# A nanobody against a Pseudomonas DUF2158 domain-containing protein

Recognising a surface that mixes charge with hydrophobic patches poses a chemical problem: polar groups that give up water need new partners, while nonpolar groups need a close fit. This site on a Pseudomonas DUF2158 domain-containing protein combined both, in β-strands flanked by lysine-rich loops.

Target: MNRKFKKGDVVTFVKGQVVRKSKSGKVVNDGQQMTVGDPGPINLGGHVGAVHLPDNFVDMVGCTWTDTNGKRALAKFLESELHLSSV

Starting nanobody: EVQLVESGGGLVQAGDSLRLSCTASGRISGSFALAWFRQAPGKEREFVSVIFSGFNITDYADSVRGRFSISADSAKNTVYLQMNSLKPEDTAVYYCAVSLVSGMFYVNEDEDYNHWGQGTQVTVSS

Numbering runs sequentially along each chain, not by an antibody scheme. All structures and outcomes here were computed, and no affinity was measured. Each mutant was made from, and compared with, the current lead, initially the starting nanobody.

## Gly26Lys

The predicted effect of Gly26Lys on target engagement was negligible, and the lead was unchanged. This CDR1 glycine had only grazed target Val51, and lysine found no lasting partner.

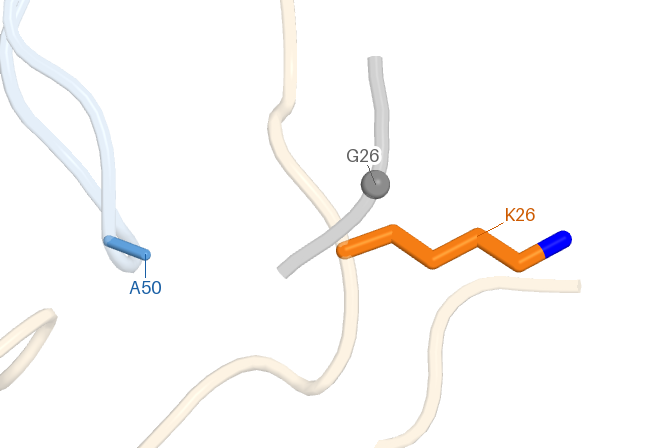
Gly26Lys near target Ala50, with the old side chain gray, the new one orange and target residues blue. Only one of the repeated predictions is pictured each time, with dashes for its possible hydrogen bonds; the discussion ignores those that don't recur across predictions.

## Ile57His/Phe105Trp/Glu109Asp

Once Ile57His/Phe105Trp/Glu109Asp was introduced, the predicted interaction weakened. Ile57 in CDR2 had rested against target Gly37 and Leu74. In CDR3, Phe105 had paired its backbone with target Leu74, and Glu109 had formed a salt bridge with target Lys71. The mutant could not be placed reliably, so the cause remained unknown.

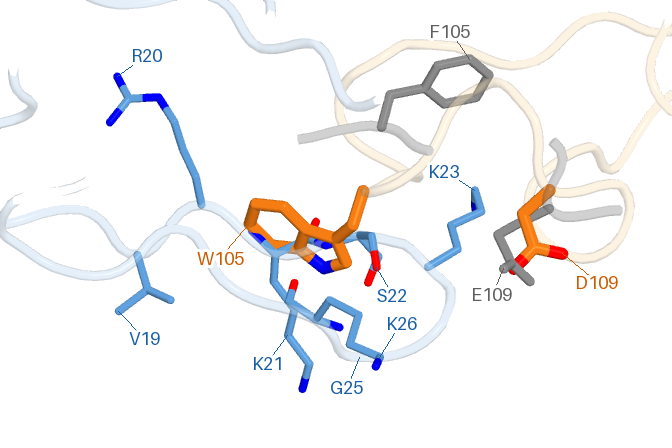
Phe105Trp and Glu109Asp laid onto the earlier pose, near target Arg20, Lys21, Lys23 and Lys26.

## Gly26Val/Arg27Lys/Phe55Gln

For predicted binding, Gly26Val/Arg27Lys/Phe55Gln was about neutral and was not retained. In a shifted pose, two previously unengaged positions found partners: Lys27 met target His47, and Gln55 in CDR2 met target Asp38 and Ile42. Val26 brushed target Gly49. The added contacts brought no net gain.

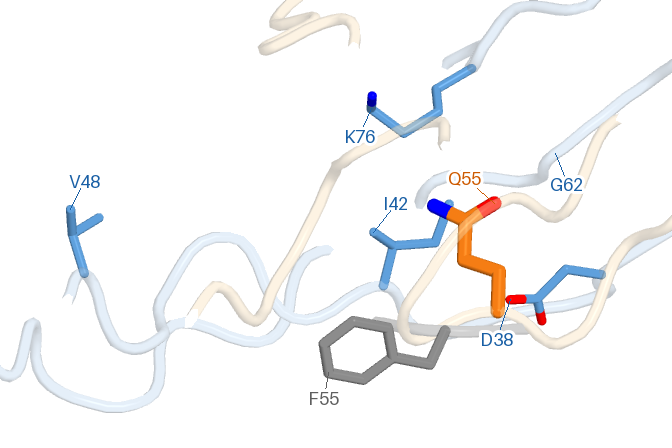
Phe55Gln with target Asp38, Ile42, Val48, Gly62 and Lys76.

## Met104Pro

The Met104Pro mutant was expected to bind about as avidly as the current lead, which stayed. The CDR3 methionine had lain against target Lys21, Ser22, Val27, Val28 and Trp65. Proline gave up Ser22 and Val27 but added Arg20, suggesting that a compact nonpolar ring could serve this patch too.

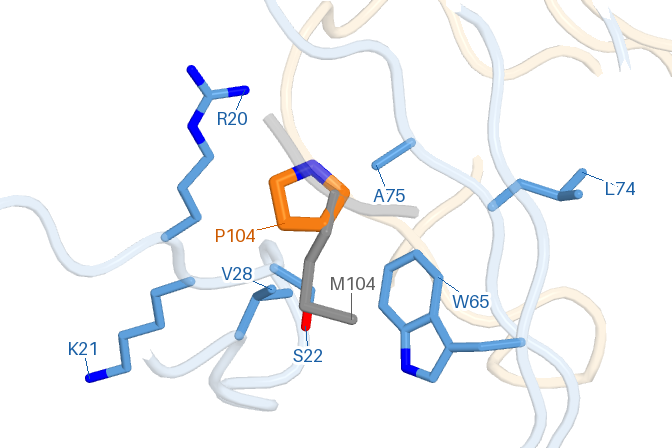
Met104Pro with target Arg20, Lys21, Ser22, Val28 and Trp65.

## Phe55Tyr/Phe105Arg/Val107Ser

The predicted affinity of Phe55Tyr/Phe105Arg/Val107Ser trailed that of the current lead, and no dependable pose emerged. Phe55 had lacked a stable partner, whereas Phe105 and Val107 had made backbone hydrogen bonds to target Leu74 and Arg72. Adding positive charge near a basic surface and removing valine's nonpolar contact were both plausible liabilities.

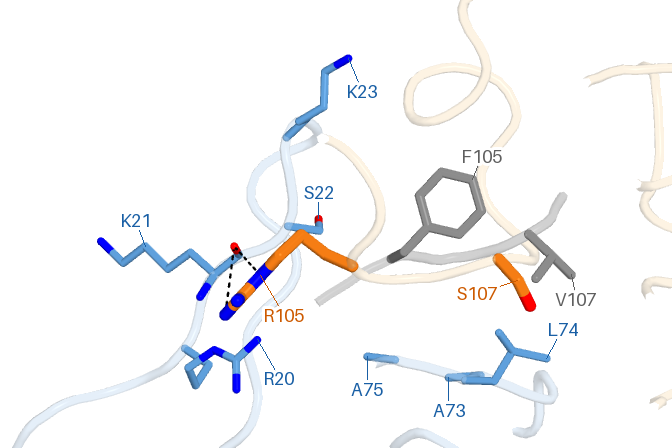
Phe105Arg and Val107Ser near target Arg20, Lys21, Ala73 and Leu74.

## Gly30Ser/Asp59Tyr/Tyr106Ala

With Gly30Ser/Asp59Tyr/Tyr106Ala in place, the target was predicted to be engaged less well, and the binding geometry was uncertain. Gly30 had merely skimmed target Leu44, but Asp59 had formed a salt bridge with target Arg72. Tyr106 had covered target Lys26, Lys71 and Ala73 and hydrogen-bonded to Asp67. Losing the charge, the ring or both may have mattered.

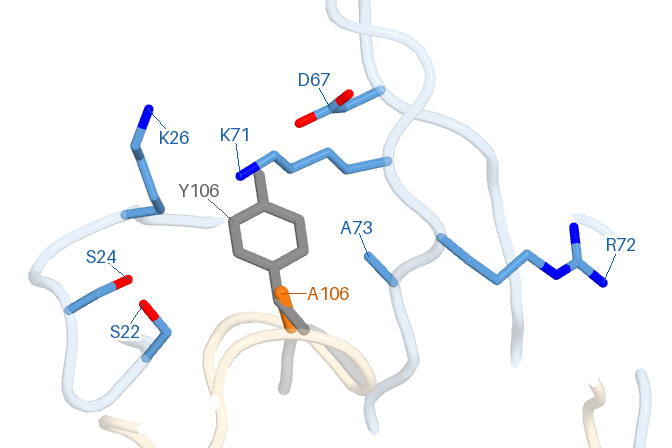
Tyr106Ala laid onto the earlier pose, with target Lys26, Asp67, Lys71 and Ala73.

## Gly30Ser/Val101Asp/Phe105Val

The predicted effect of Gly30Ser/Val101Asp/Phe105Val was a large improvement, and this mutant became the current lead. Ser30 settled against target Leu44, while Asp101 lost valine's faint contact with target Lys76. Val105 kept the backbone bond to target Leu74 and added packing against it.

The pose shifted: the backbone of binder Tyr60 bonded to target Arg72, although binder Arg65 approached that like charge and Tyr106 lost its bond to target Asp67. Valine's β-branching favors extended strands and may have helped, but no edit was isolated.

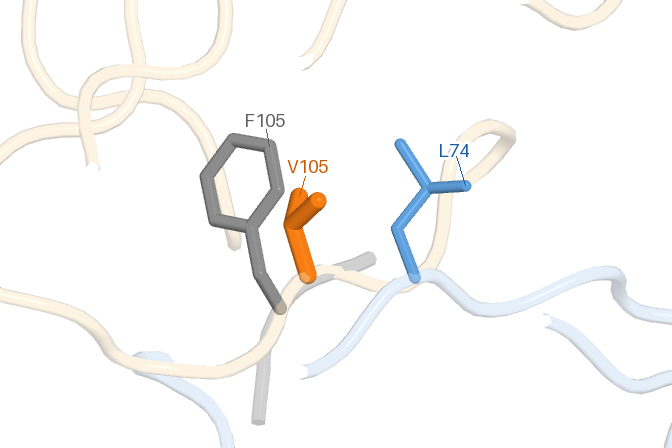
Phe105Val beside target Leu74.

## Ser30Lys/Phe55Trp/Asp112Leu

Once Ser30Lys/Phe55Trp/Asp112Leu was introduced, the modelled interaction weakened sharply and the pose moved. Lys30 left target Leu44. Phe55 had by now nestled among target Asp38, Ile42, Met60, Val61, Gly62 and Lys76; the larger tryptophan traded Met60 and Val61 for Leu74 and Ala75. In CDR3, Leu112 touched target Lys23 but could not reproduce aspartate's hydrogen bonds to Ser24.

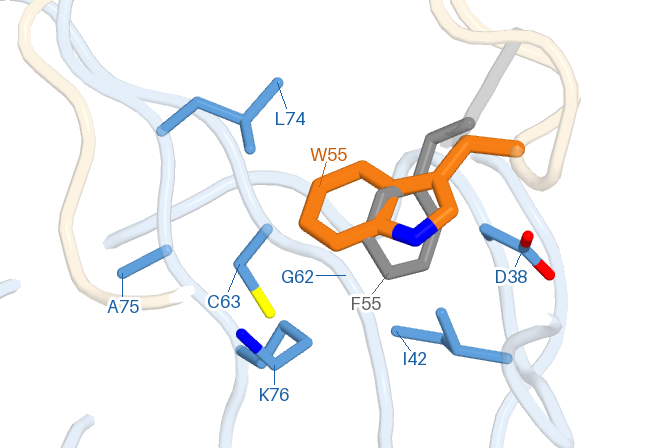
Phe55Trp with target Asp38, Ile42, Gly62, Leu74 and Lys76.

## Asp112Ser

For predicted binding, Asp112Ser was strongly detrimental. Aspartate had hydrogen-bonded to both the backbone and side chain of target Ser24, whereas serine held no lasting contact. Binder Tyr60 also lost its bond to target Arg72. Shorter and uncharged, serine apparently could not secure this loop.

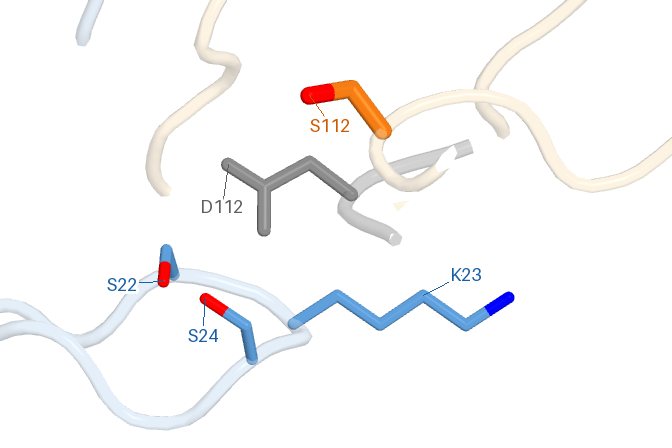
Asp112Ser beside target Ser22, Lys23 and Ser24.

## Asn56Thr/Val105Tyr/Val107Gln

The Asn56Thr/Val105Tyr/Val107Gln mutant was expected to bind far less avidly than the current lead. In CDR2, Thr56 lost asparagine's backbone bond with target Asp38. Tyr105 kept its backbone pairing with target Leu74 but not the packing, and Gln107 touched Leu74 but let go of target Arg72. The pairing between strands seemed to have frayed.

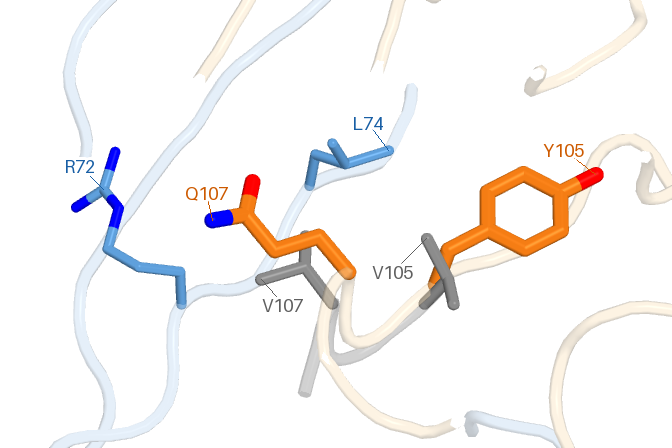
Val105Tyr and Val107Gln with target Arg72 and Leu74.

## Gly103Arg/Glu109Gly/Asn114Tyr

The computed affinity of Gly103Arg/Glu109Gly/Asn114Tyr, all in CDR3, fell far below that of the current lead. Arg103 lost glycine's backbone bond to target Lys76, and Gly109 abandoned salt bridges to target Lys26 and Lys71. Tyr114, like asparagine, contacted target Lys23. Adding a cation while removing an anion probably suited this basic surface poorly.

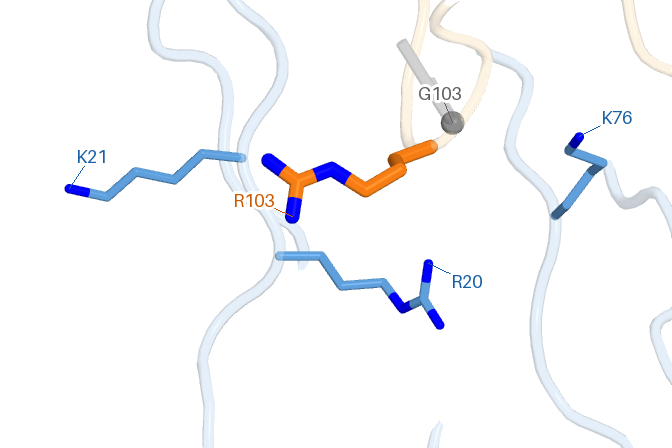
Gly103Arg near target Arg20, Lys21 and Lys76.

## Met104Pro

With Met104Pro in this newer background, the target was predicted to be engaged better, and the mutant became the current lead. Proline kept methionine's contacts with target Arg20, Lys21, Ser22, Val28 and Trp65, dropping only Ala75. Binder Gly103 lost its bond to target Lys76, but Phe55 and Asn56 formed new hydrogen bonds with target Asp38.

Proline restricts the backbone and may have steadied a loop shape suited to the shifted pose. Its earlier neutrality showed that an edit's value could depend on its surroundings.

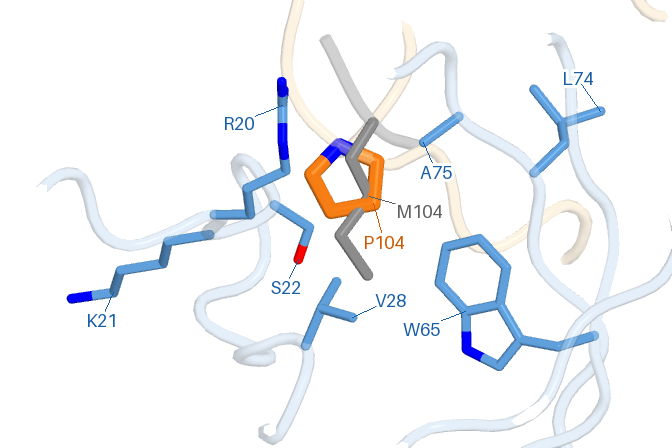
Met104Pro with target Arg20, Lys21, Ser22, Val28, Trp65 and Ala75.

## Ala33Ile/Ser102Asp/Tyr106Leu

The predicted effect of Ala33Ile/Ser102Asp/Tyr106Leu was reduced engagement. Ile33 in CDR1 pressed against target Leu74, and Asp102 in CDR3 gained a salt bridge and backbone bond to target Lys76. However, Leu106 lost tyrosine's contacts with target Ser22, Asp67 and Lys71, and Val105 no longer rested against target Leu74. The losses apparently outweighed the gains.

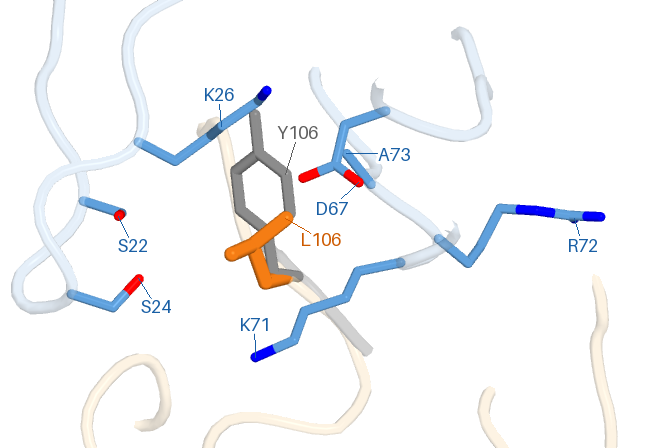
Tyr106Leu with target Ser22, Lys26, Asp67, Lys71 and Ala73.

## Asp112Asn

Once Asp112Asn was introduced, the predicted interaction weakened greatly. Aspartate had bonded to the backbones of target Lys23 and Ser24 and to the Ser24 side chain; asparagine only brushed Ser24. Since the two are nearly the same size, this result, like the serine mutant, pointed to the charged carboxylate, whose oxygens can both accept hydrogen bonds.

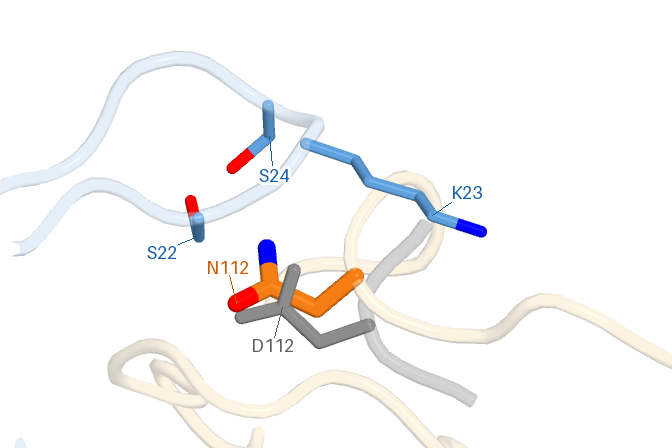
Asp112Asn beside target Ser22, Lys23 and Ser24.

## Gly54Arg/Gly103Thr/Tyr106Phe

For modelled binding, Gly54Arg/Gly103Thr/Tyr106Phe was highly detrimental. Arg54 in CDR2 gained a salt bridge with target Asp38, Thr103 bonded to target Lys23, and Phe106 exchanged target Lys71 for Trp65. Elsewhere, binder Ser31, Val50 and Phe52 lost contacts with target Lys76, Leu74 and Ala75, respectively. Replacing the glycines may have strained the loops, although the missing tyrosine hydroxyl could also have contributed.

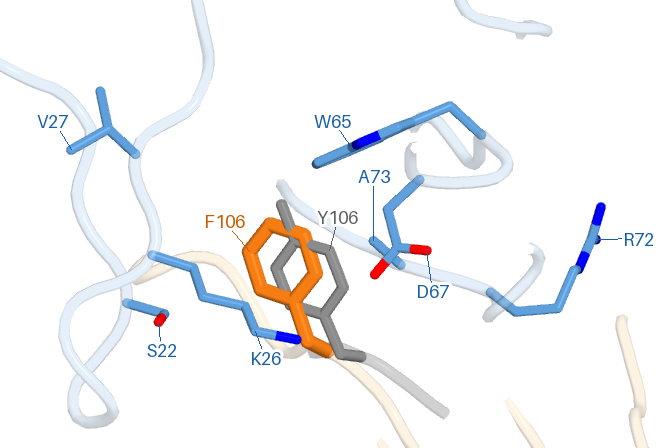
Tyr106Phe with target Ser22, Lys26, Trp65, Asp67 and Ala73.

## Pro104Phe

The Pro104Phe mutant was expected to bind less avidly than the current lead. Phenylalanine kept proline's partners and also reached target Lys26, Val27 and Ala75. Yet the pose shifted, breaking hydrogen bonds from binder Ser31 to target Lys76 and from binder Phe55 to target Asp38. Greater local coverage seemingly came at the expense of the wider fit.

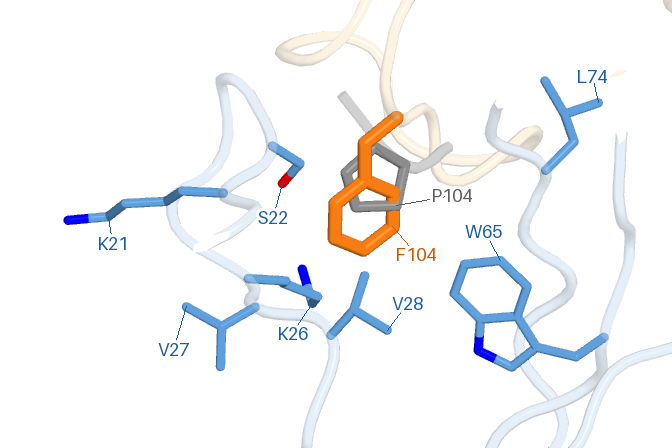
Pro104Phe with target Lys21, Lys26, Val27, Val28 and Trp65.

## Ile57Leu/Pro104Asp/Glu109Arg

The predicted affinity of Ile57Leu/Pro104Asp/Glu109Arg trailed far behind that of the current lead. In an altered pose, Leu57 exchanged target Cys63 and Thr64 for Asp38 and Leu74. Asp104 held only target Arg20, leaving the nonpolar Val28 and Trp65. Arg109 put a positive charge beside target Lys26, where glutamate had formed a salt bridge. Both charge changes looked poorly matched.

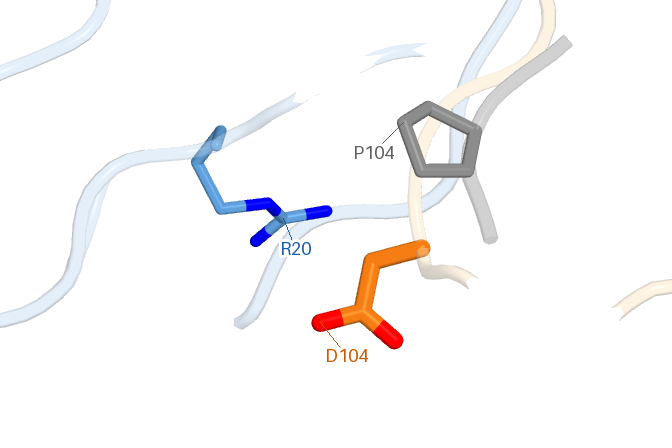
Pro104Asp near target Arg20, with the old binder laid onto the new pose.

## Asn56Gly/Ser102Glu/Val107Tyr

With Asn56Gly/Ser102Glu/Val107Tyr in place, the target was predicted to be engaged less well. Glu102 gained a salt bridge to target Lys76, and Tyr107 preserved the backbone bond to target Arg72 while adding Ala73. Gly56, however, lost its hydrogen bond to target Asp38, as did neighboring Phe55. Loosening CDR2 may have cost more than CDR3 gained.

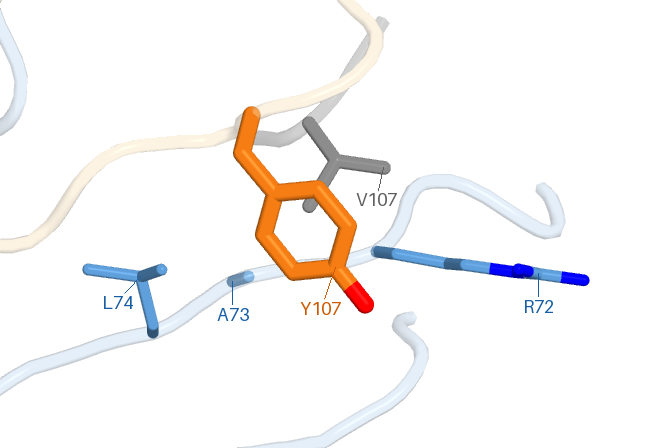
Val107Tyr with target Arg72, Ala73 and Leu74.

## Ser30Gly

Ser30Gly had little predicted effect on engagement, and the current lead stayed. Serine had by now bonded to the backbone of target Asn43, which glycine only grazed. That bond therefore appeared dispensable in this background.

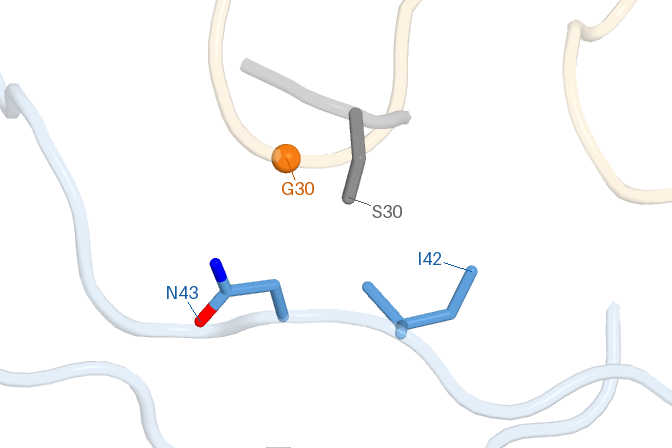
Ser30Gly near target Ile42 and Asn43.

## The final design and what the target wants

The best design carried Gly30Ser/Val101Asp/Phe105Val/Met104Pro. It was predicted to bind far better than the starting nanobody, with moderate confidence in the modelled interface.

Final nanobody: EVQLVESGGGLVQAGDSLRLSCTASGRISSSFALAWFRQAPGKEREFVSVIFSGFNITDYADSVRGRFSISADSAKNTVYLQMNSLKPEDTAVYYCAVSLDSGPVYVNEDEDYNHWGQGTQVTVSS

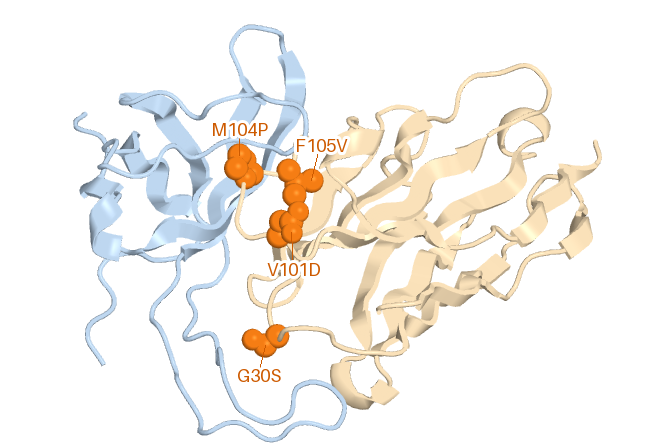
The final complex, with the target pale blue, the binder pale orange and side chains that differ from the start as orange spheres.

The predictions favored a CDR3 that paired its backbone with target Leu74 and Arg72, using valines at binder positions 105 and 107. At 104 they favored compact, nonpolar proline against target Val28 and Trp65, with methionine and phenylalanine less suitable in the later backgrounds. The clearest requirement was a carboxylate at 112, facing the target's Lys23–Ser24 backbone.

Other preferences rested on combined edits and were less certain. They included the broad ring of binder Tyr106, and acidic Glu109 and Asp59 opposite target Lys26 and Arg72. In CDR2, Phe55 and Ile57 supplied nonpolar packing around target Gly62, while Asn56 bonded to target Asp38. Binder positions 26 and 30 appeared more tolerant.

The predictions argued against neutralizing Asp112, placing positive charge in CDR3 near the target's lysines, and adding bulk or salt bridges at the cost of the existing fit.